# A helical minibinder against a BamD-like protein from Chlamydia

Tyrosine poses a double problem for a binder: its ring is best covered by nonpolar surface, while its hydroxyl needs a hydrogen-bonding partner if it is buried. The chosen site on this Chlamydia protein, an outer membrane lipoprotein with a BamD-like domain, combined several tyrosines with a phenylalanine, aliphatic side chains and a pair of lysines. The binder had 64 residues, and the target sequence may represent just one domain.

Target sequence: MRVILRALCLFLLLPCGCYARVPTFEPFLGSMAPKKYTPKYSPELYFEKGDHYFQAKKFKQALLCFGMITHHFPEHALRPKAQFLTGICYLEMGHPDLADKALTQYQELSDTEYSEQLFSIKYSIAQSFANGKRKNIVALEGFPKLLKADTDALRIFDEIVTASSDVDLKADALYSKGALLFAQKEYSEAIKTLKKVSLQFPSHSLSPKAFSLIAKIYCLQALQEPYNEQYLQDARANAAALRKQHPNHPSNSEVANYIHRMCEAYASCLYSTGRFYEKKRKASSAKMYYSIALESFPETSYVAKCNKRLERLSKQIS

Starting binder: MVEKVREFLEGELTEDDEETIFRLQKYLINKIKIKERSGEDTSEVERALDLAASRYAELRRRKR

In silico complex, binder last:
């Protein structure tokens, strides 16, 4: 390959070489599709011109050169390289949708030269779709493009998990899928996905992070519905699994903090219910709720409060 | 609306209904607070709330 680039340099030393350029590609290829034009050069020369523009970060010009190869020389040995670099050009130009399409077409060629880089690049594209933060403000106006980008990200993460040979990239993709599902408030599917990280990649640094994110999801659900004890049961099972698999990891502290917050919310709900009944002079009902808080959540700040209320109620009755 | 809550509470209840009953208690408490602020009668809603508390206590005892 570098020998080809040096051959191009020698070609440029011909008479009028530094002046004679059909950089007329600019007027020719400005806004025009390559398939409209008859090729004037060999695929090798188009590739060399494209690579020169690519290295100079002139991605639009590079894209048009590679497009001449992919459209007019589809069976040439350089077609797979041109197709792959087309995808990279689109990515550098900020067009992840077109990059994904171009790289998918590269995959269909069954080429192996860039197979290791392919999934790493697709991961970056999926992260761009998932981080459609530049489009989150546009979602204020109800545009469906944000949903399509998330759908494309999830598809690519699944493709990487299924087809990549890079274990670290698979773990990254699977975790990122879980995190994206959580951002979409698809809590059940997010938890299911994140559990697969810990199951399939137990030695990976993302395994304890998956346990932590699962605990965060249960905690958020419990804060919204502090009468649903199933979230707490599930969070405790998750914590037990983390402690068994990673007994000394700092995530154990983080998960324990989420469980403590859940218990505080549940106890708070019981205490405020008891206070309502007490203010309505329904001492029997009030005592019931205070007692439940003490029995079920004995490690909360509400233990002292509930005991104080129960003591006052016993003095009023006696 | 309160009538439908009473019909539910008077029917057959299982341990699966515990969360629903607690949610209904919160609804009824809020409704009482609203009616008190407007000076409206709260006796019907308070009777429903008393029934909810009774049924909740019953289900909690079954678990022991």
């Amino acid at each position: 390959m570098r020998v080809i680039l040096r051959a191009l340099c020698l070609f440029l030393l011909l008479p009028c070489g530094c002046y004679a350029r059909v950089p007329t590609f600019e007027p020719f290829l400005g806004s025009m599709a390559p398939k409209k034009y008859t090729p004037k050069y060999s695929p090798e020369l188009y590739f060399e011109k494209g690579d020169h523009y690519f290295q100079a970060k002139k991605f639009k010009q590079a894209l048009l050169c590679f497009g001449m190869i992919t459209h007019h020389f589809p069976e040439h040995a350089l077609r797979p390289k041109a197709q792959f670099l087309t995808g990279i050009c689109y990515l550098e130009m900020g067009h992840p949708d077109l990059a994904d399409k171009a790289l998918t077409q590269y995959q269909e060629l069954s080429d192996t030269e860039y197979s290791e880089q392919l999934f790493s690049i697709k991961y970056s594209i999926a992260q761009s779709f998932a981080n459609g933060k530049r489009k989150n403000i546009v979602a204020l106006e109800g545009f469906p493009k944000l949903l399509k980008a998330d759908t494309d990200a999830l598809r690519i993460f699944d493709e990487i998990v299924t087809a990549s040979s890079d274990v670290d990239l698979k773990a990254d993709a699977l975790y990122s899928k879980g995190a994206l599902l959580f951002a979409q408030k698809e809590y059940s599917e997010a938890i299911k996905t994140l559990k697969k990280v810990s199951l399939q990649f137990p030695s990976h640094s993302l395994s304890p992070k998956a346990f932590s994110l699962i605990a965060k999801i249960y905690c958020l659900q419990a804060l919204q519905e502090p009468y649903n004890e199933q979230y707490l049961q599930d969070a405790r099972a998750n914590a037990a699994a983390l402690r068994k698999q990673h007994p000394n990891h700092p995530s154990n502290s983080e998960v324990a903090n989420y469980i403590h917050r859940m218990c505080e919310a549940y106890a708070s709900c019981l205490y405020s219910t008891g206070r309502f009944y007490e203010k309505k002079r329904k001492a029997s009902s009030a005592k019931m709720y205070y007692s439940i808080a003490l029995e079920s959540f004995p490690e909360t700040s509400y233990v002292a409060k509930c005991n104080k209320r129960l003591e006052r109620l016993s003095k009023q009755i006696s | 609306m309160v009538e439908k809550v009473r019909e539910f509470l008077e029917g057959e209840l299982t341990e699966d209904d515990e969360e629903t009953i607690f949610r209904l208690q919160k609804y009824l408490i809020n409704k009482i607070k609203i009616k008190e602020r407007s000076g409206e009668d709260t006796s019907e809603v308070e009777r429903a709330l008393d029934l909810a508390a009774s049924r909740y206590a019953e289900l909690r005892r079954r678990k022991r």

All structures here were computed, and every verdict on binding came from a predicted score for the interface, not from a measurement. Each mutant was built on the best design so far, called the reference, and compared with it.

In the starting model, the binder's helix 2 ran from the target's Tyr227 to its Phe276 and Lys280. Helix 3 lay across the target's Tyr277, Met288, Tyr289 and Ile292.

## The Tyr227 end and the face of helix 3

The first mutant combined Phe22Arg and Arg23Lys in helix 2. The binder's Phe22 had rested against the target's Tyr227, Cys269, Leu270 and Tyr289, and Arg23 against Tyr227. The modelled interaction got stronger, and this mutant became the reference. Arg22 kept both tyrosines, gave up Cys269 and Leu270, and gained packing and a hydrogen bond with the target's Thr273; Lys23 stayed on Tyr227. Elsewhere, the binder's Glu46 added packing against Lys280, and its Lys26 left Cys269. Arginine can lie along aromatic rings while donating hydrogen bonds, which may suit this partly polar spot, but the two changes cannot be credited separately.

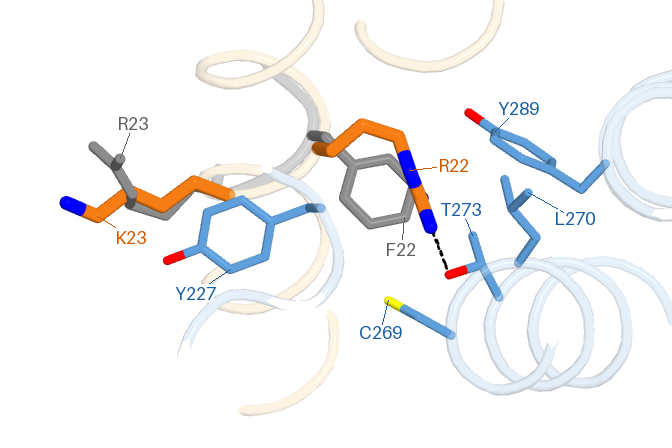
Phe22Arg and Arg23Lys near the target's Tyr227, Thr273 and Tyr289, with old side chains in gray, new ones in orange and target residues in blue. Each close-up shows one of several predicted models, with close polar atoms joined by dashes; a bond that most other predictions lack is treated as absent in the text.

Ala57Ser added a hydroxyl to a small helix 3 residue that touched the target's Met288. Computed binding went down sharply, and the change was dropped. The mutant could not be placed on the target with confidence, so there were no new contacts to read. A hydroxyl pressed against methionine would probably lose its water without finding a good partner, and serine also favors helices less than alanine.

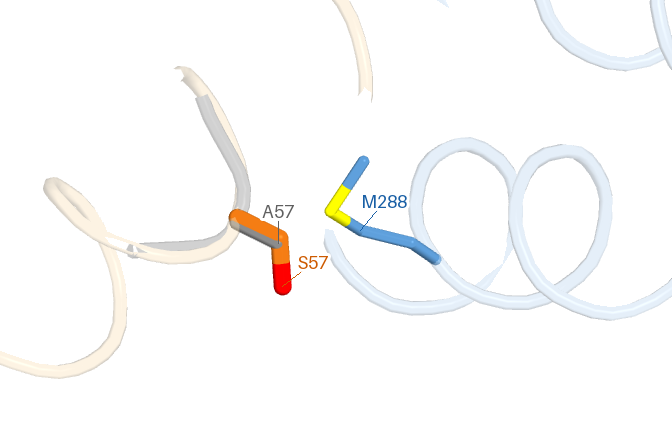
Ala57Ser beside the target's Met288, overlaid on the reference pose.

Lys23Ile and Tyr56Leu came next, as a pair. The binder's Lys23 had leaned on Tyr227, while its Tyr56 spanned the target's Met288, Tyr289 and Ile292. This was a much poorer predicted binder, with no dependable placement, and the reference stood. Leucine may have been too small to cover three residues, or the branched isoleucine may have sat badly in the helix.

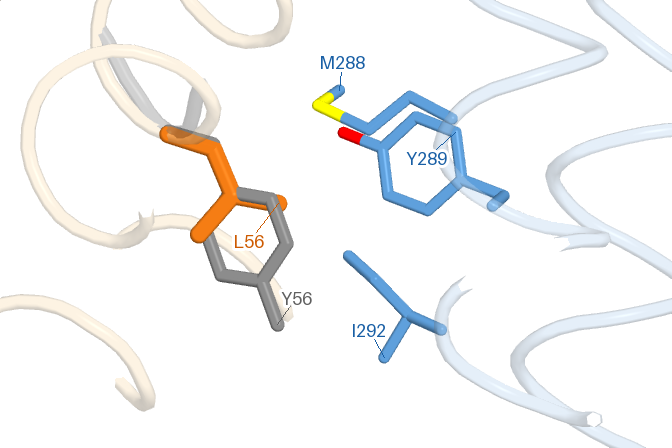
Tyr56Leu with the target's Met288, Tyr289 and Ile292, superposed on the reference pose.

Another mutant carried Arg22Ile and Ile32Leu. Arg22 had contacted the target's Tyr227, Thr273 and Tyr289, and Ile32 its Phe276. It scored far below the reference and was set aside, its position on the target uncertain. Isoleucine lacks the reach of either arginine or the original phenylalanine and cannot hydrogen-bond to Thr273. That was a plausible cause, although the reshaped side chain at 32 may also have contributed.

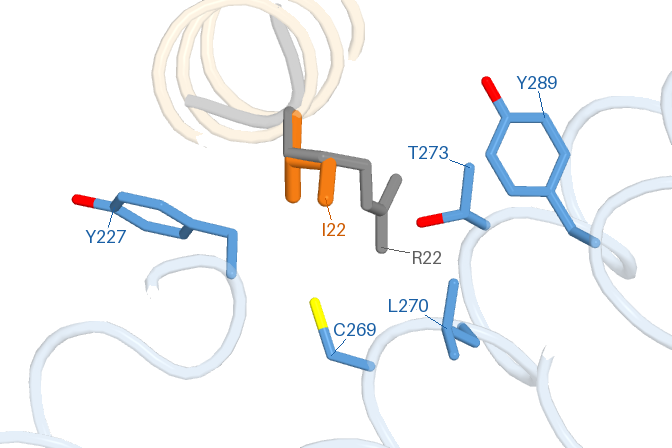
Arg22Ile among the target's Tyr227, Thr273 and Tyr289, shown in the reference pose.

Near the end of helix 3, Arg60Ile replaced a residue that lay against the target's Ile292. The change was predicted to be severely damaging and was not kept. No reliable complex emerged, even though two isoleucines might seem a natural match. Arginine's long stem may have reached Ile292 while leaving its charged tip near water or polar groups, something a short, branched side chain could not do.

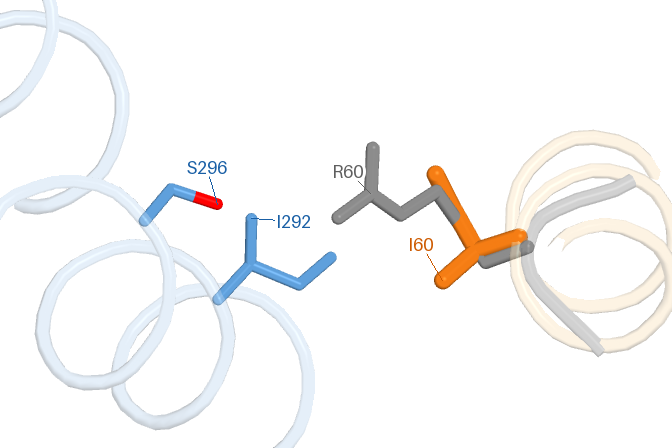
Arg60Ile near the target's Ile292 and Ser296, overlaid on the reference pose.

Lys23Gly removed a binder side chain whose only partner was Tyr227. The modelled interaction got much weaker, leaving the reference in place and the mutant without a trustworthy binding mode. Glycine offers nothing to cover the ring and tends to loosen a helix, and either effect could have mattered.

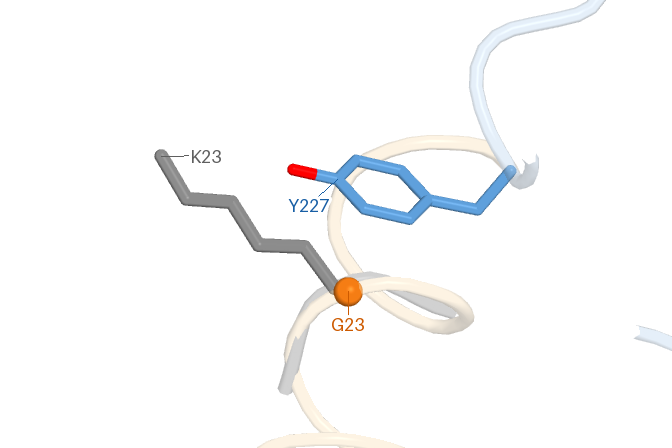
Lys23Gly next to the target's Tyr227, placed in the reference pose.

Lys33Met was then paired with Tyr56Phe. Lys33 had lain on the target's Phe276, and Tyr56 on Met288, Tyr289 and Ile292. Computed binding fell steeply, and neither change was retained. The model settled on no convincing arrangement, and the earlier contacts did not explain why, since both replacements preserve most of the nonpolar bulk. The lost charge or the lost hydroxyl might have been responsible. Both mutants lacking Tyr56 had fared badly, but each carried a second change.

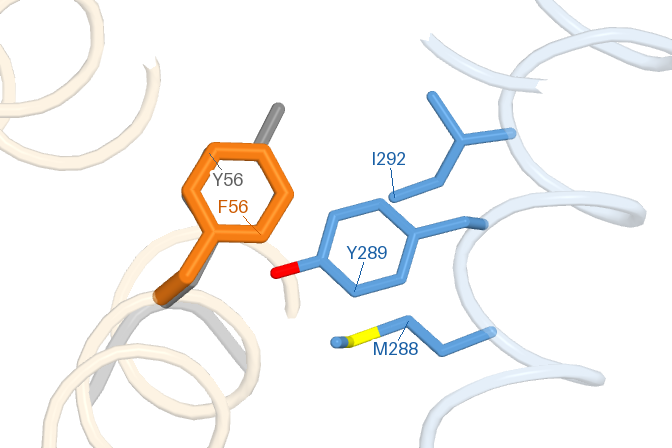
Tyr56Phe against the target's Met288, Tyr289 and Ile292, superposed on the reference pose.

## Around Tyr277 and Tyr289

Gln25Phe and Ala53Ile altered both helices where they met the target's Tyr277. The binder's Gln25 had hydrogen-bonded to Tyr277 and Tyr289, and Ala53 had sat against Tyr277. The pair was predicted to be highly damaging and was discarded; its docking was too uncertain to interpret. Phenylalanine cannot replace those hydrogen bonds, and two larger side chains may well have crowded the space.

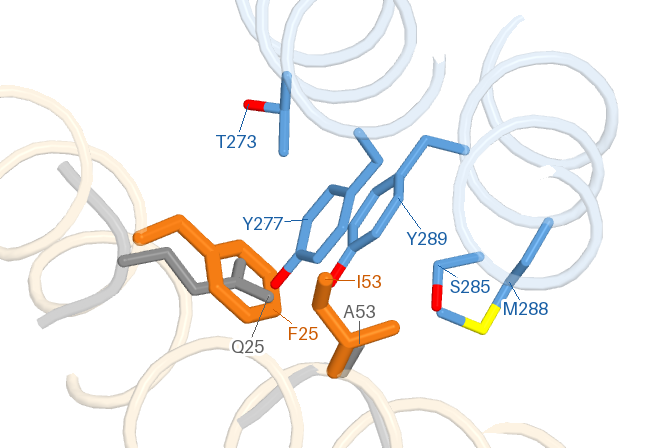
Gln25Phe and Ala53Ile around the target's Tyr277 and Tyr289, overlaid on the reference pose.

The next mutant joined Glu46Gln to Ala53Phe. Glu46 had packed against the target's Lys280 and formed a salt bridge with it, while Ala53 touched Tyr277. The result was a far poorer predicted binder, again lacking a credible placement, and it went no further. Both enlargements at 53 were consistent with a tight fit against Tyr277, but here the neutralized salt bridge offered a second explanation.

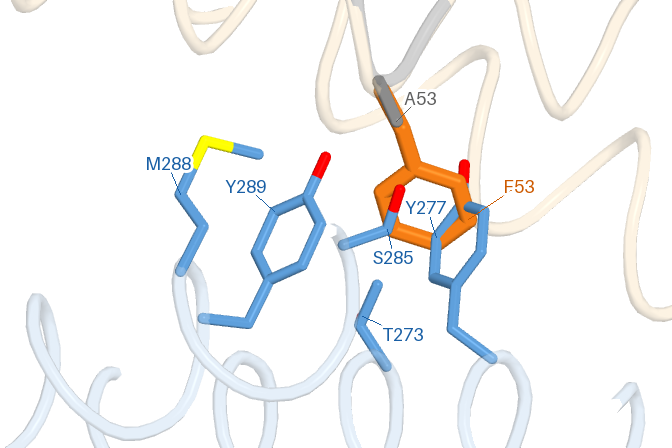
Ala53Phe near the target's Tyr277, Met288 and Tyr289, shown in the reference pose.

Gln25Glu exchanged amide for carboxylate at the binder residue that hydrogen-bonded to Tyr277 and Tyr289. This mutant scored far above the reference and replaced it. Glu25 kept both hydrogen bonds and also packed against Tyr289. A carboxylate is a stronger acceptor than an amide, so it probably paired better with the two tyrosine hydroxyls while occupying almost the same space.

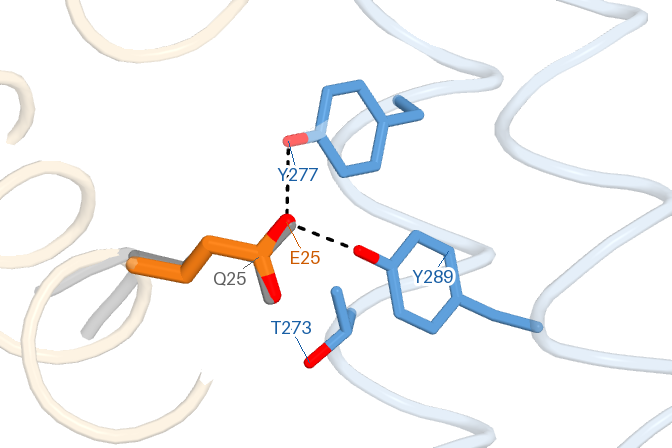
Gln25Glu with the target's Thr273, Tyr277 and Tyr289.

## The rim of the interface

Early in helix 2, Glu19Asn shortened and neutralized a side chain that rested on the target's Asn228. Computed binding went up, and the change joined the reference. Asn19 still packed there, but now hydrogen-bonded to Asn228 and to the backbone of the target's Glu229. An amide can donate as well as accept, which likely suited this junction of loop and helix. Removing a negative charge near Glu229 may also have helped.

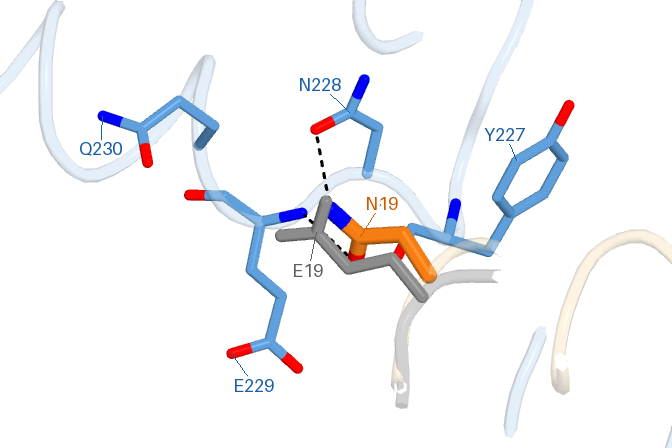
Glu19Asn beside the target's Tyr227, Asn228, Glu229 and Gln230.

Lys26Gln and Ser54Leu were introduced together. The binder's Lys26 now lay against Tyr227, whereas Ser54 had no consistent partner on the target. The pair was predicted to be tolerated, scoring about level with the reference, and was not adopted. Gln26 kept Tyr227, reached Cys269 and hydrogen-bonded to Thr273, while Leu54 stayed out of the interface. The binder's Arg22 had already supplied Thr273 with a partner, so a second may have added little.

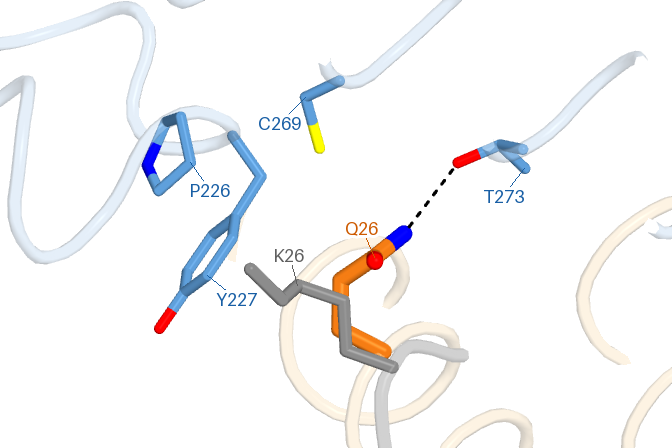
Lys26Gln near the target's Tyr227, Cys269 and Thr273.

Arg64Gln changed the binder's last residue, which had formed a salt bridge with the target's Glu295 in the starting model but made no lasting contact in the reference. The modelled interaction was essentially unchanged, and Arg64 stayed. Gln64 found no regular partner either, as might be expected at a loose chain end.

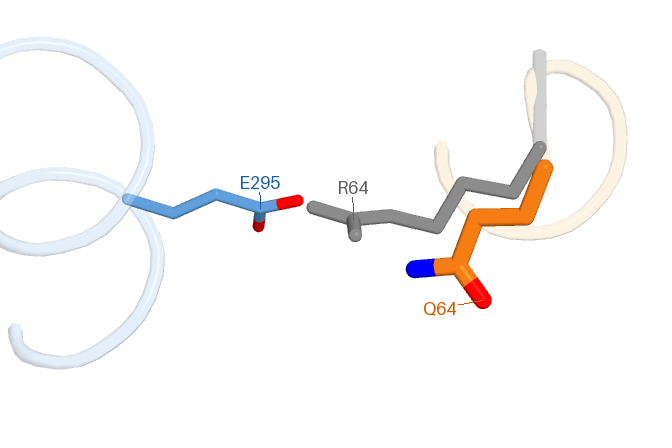
Arg64Gln and the target's Glu295.

Lys26Gln was also made alone, again replacing the lysine on Tyr227. It was neither a better nor a poorer predicted binder to any clear degree, so the reference was kept. Gln26 once more touched Tyr227 and Cys269 and hydrogen-bonded to Thr273, while the binder's Asp50 lost its packing against the target's Lys282. The similar result suggested that Ser54Leu had not been masking a gain.

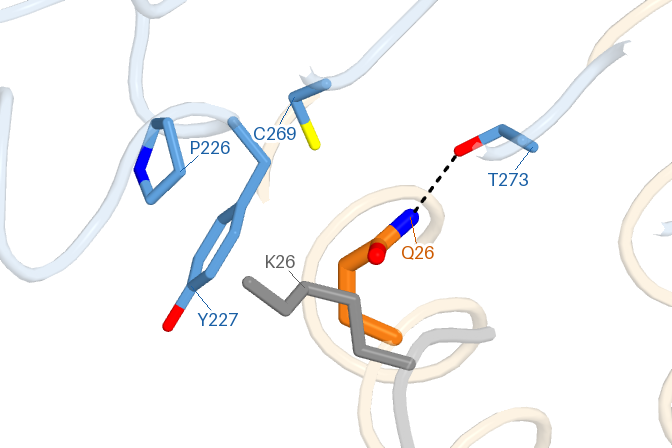
Lys26Gln alone, with the target's Pro226, Tyr227, Cys269 and Thr273.

## What the site asks of a binder

The best design carried Glu19Asn, Phe22Arg, Arg23Lys and Gln25Glu, all in helix 2. It scored far above the start, and its interface was predicted with confidence.

Final binder: MVEKVREFLEGELTEDDENTIRKLEKYLINKIKIKERSGEDTSEVERALDLAASRYAELRRRKR

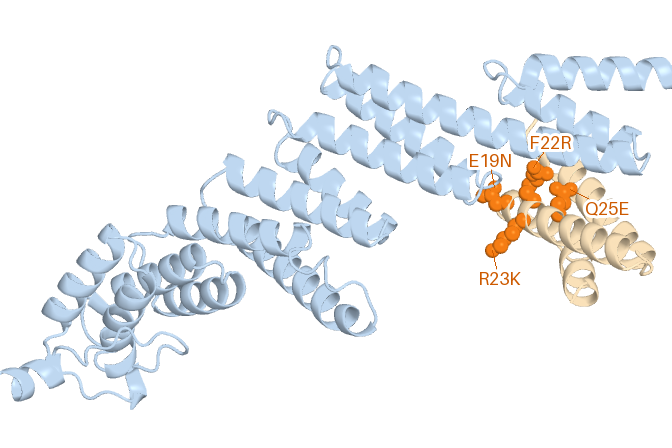
The final complex, with the target in pale blue, the binder in pale orange and the side chains that differ from the start as orange spheres.

The predictions favored polar groups matched to the target's own. The clearest cases were a carboxylate at binder position 25 for the target's Tyr277 and Tyr289, and a short amide at 19 for Asn228 and the Glu229 backbone. Arg22 and Lys23, favored as a pair, laid long side chains on Tyr227, with the arginine also bonding to Thr273.

On helix 3, the models preferred alanine to serine at 57, against Met288, and arginine to isoleucine at 60, where it covered Ile292 and, in the final complex, hydrogen-bonded to Ser296. Paired changes gave weaker grounds for keeping 53 small and 56 a tyrosine. The binder's Ile29, Ile32, Lys33 and Leu49 covered Phe276, its Glu36 and Glu46 paired with Lys280, and its Asp50 with Lys282, although none was tested alone. Positions 26, 54 and 64 tolerated the changes tried.

The predictions argued against glycine at 23, a hydroxyl at 57 and, more tentatively, added bulk beside Tyr277. Above all, they gave no support to simply making the binder more hydrophobic: every mutant that traded a polar interface residue for a hydrophobic one scored far below its reference.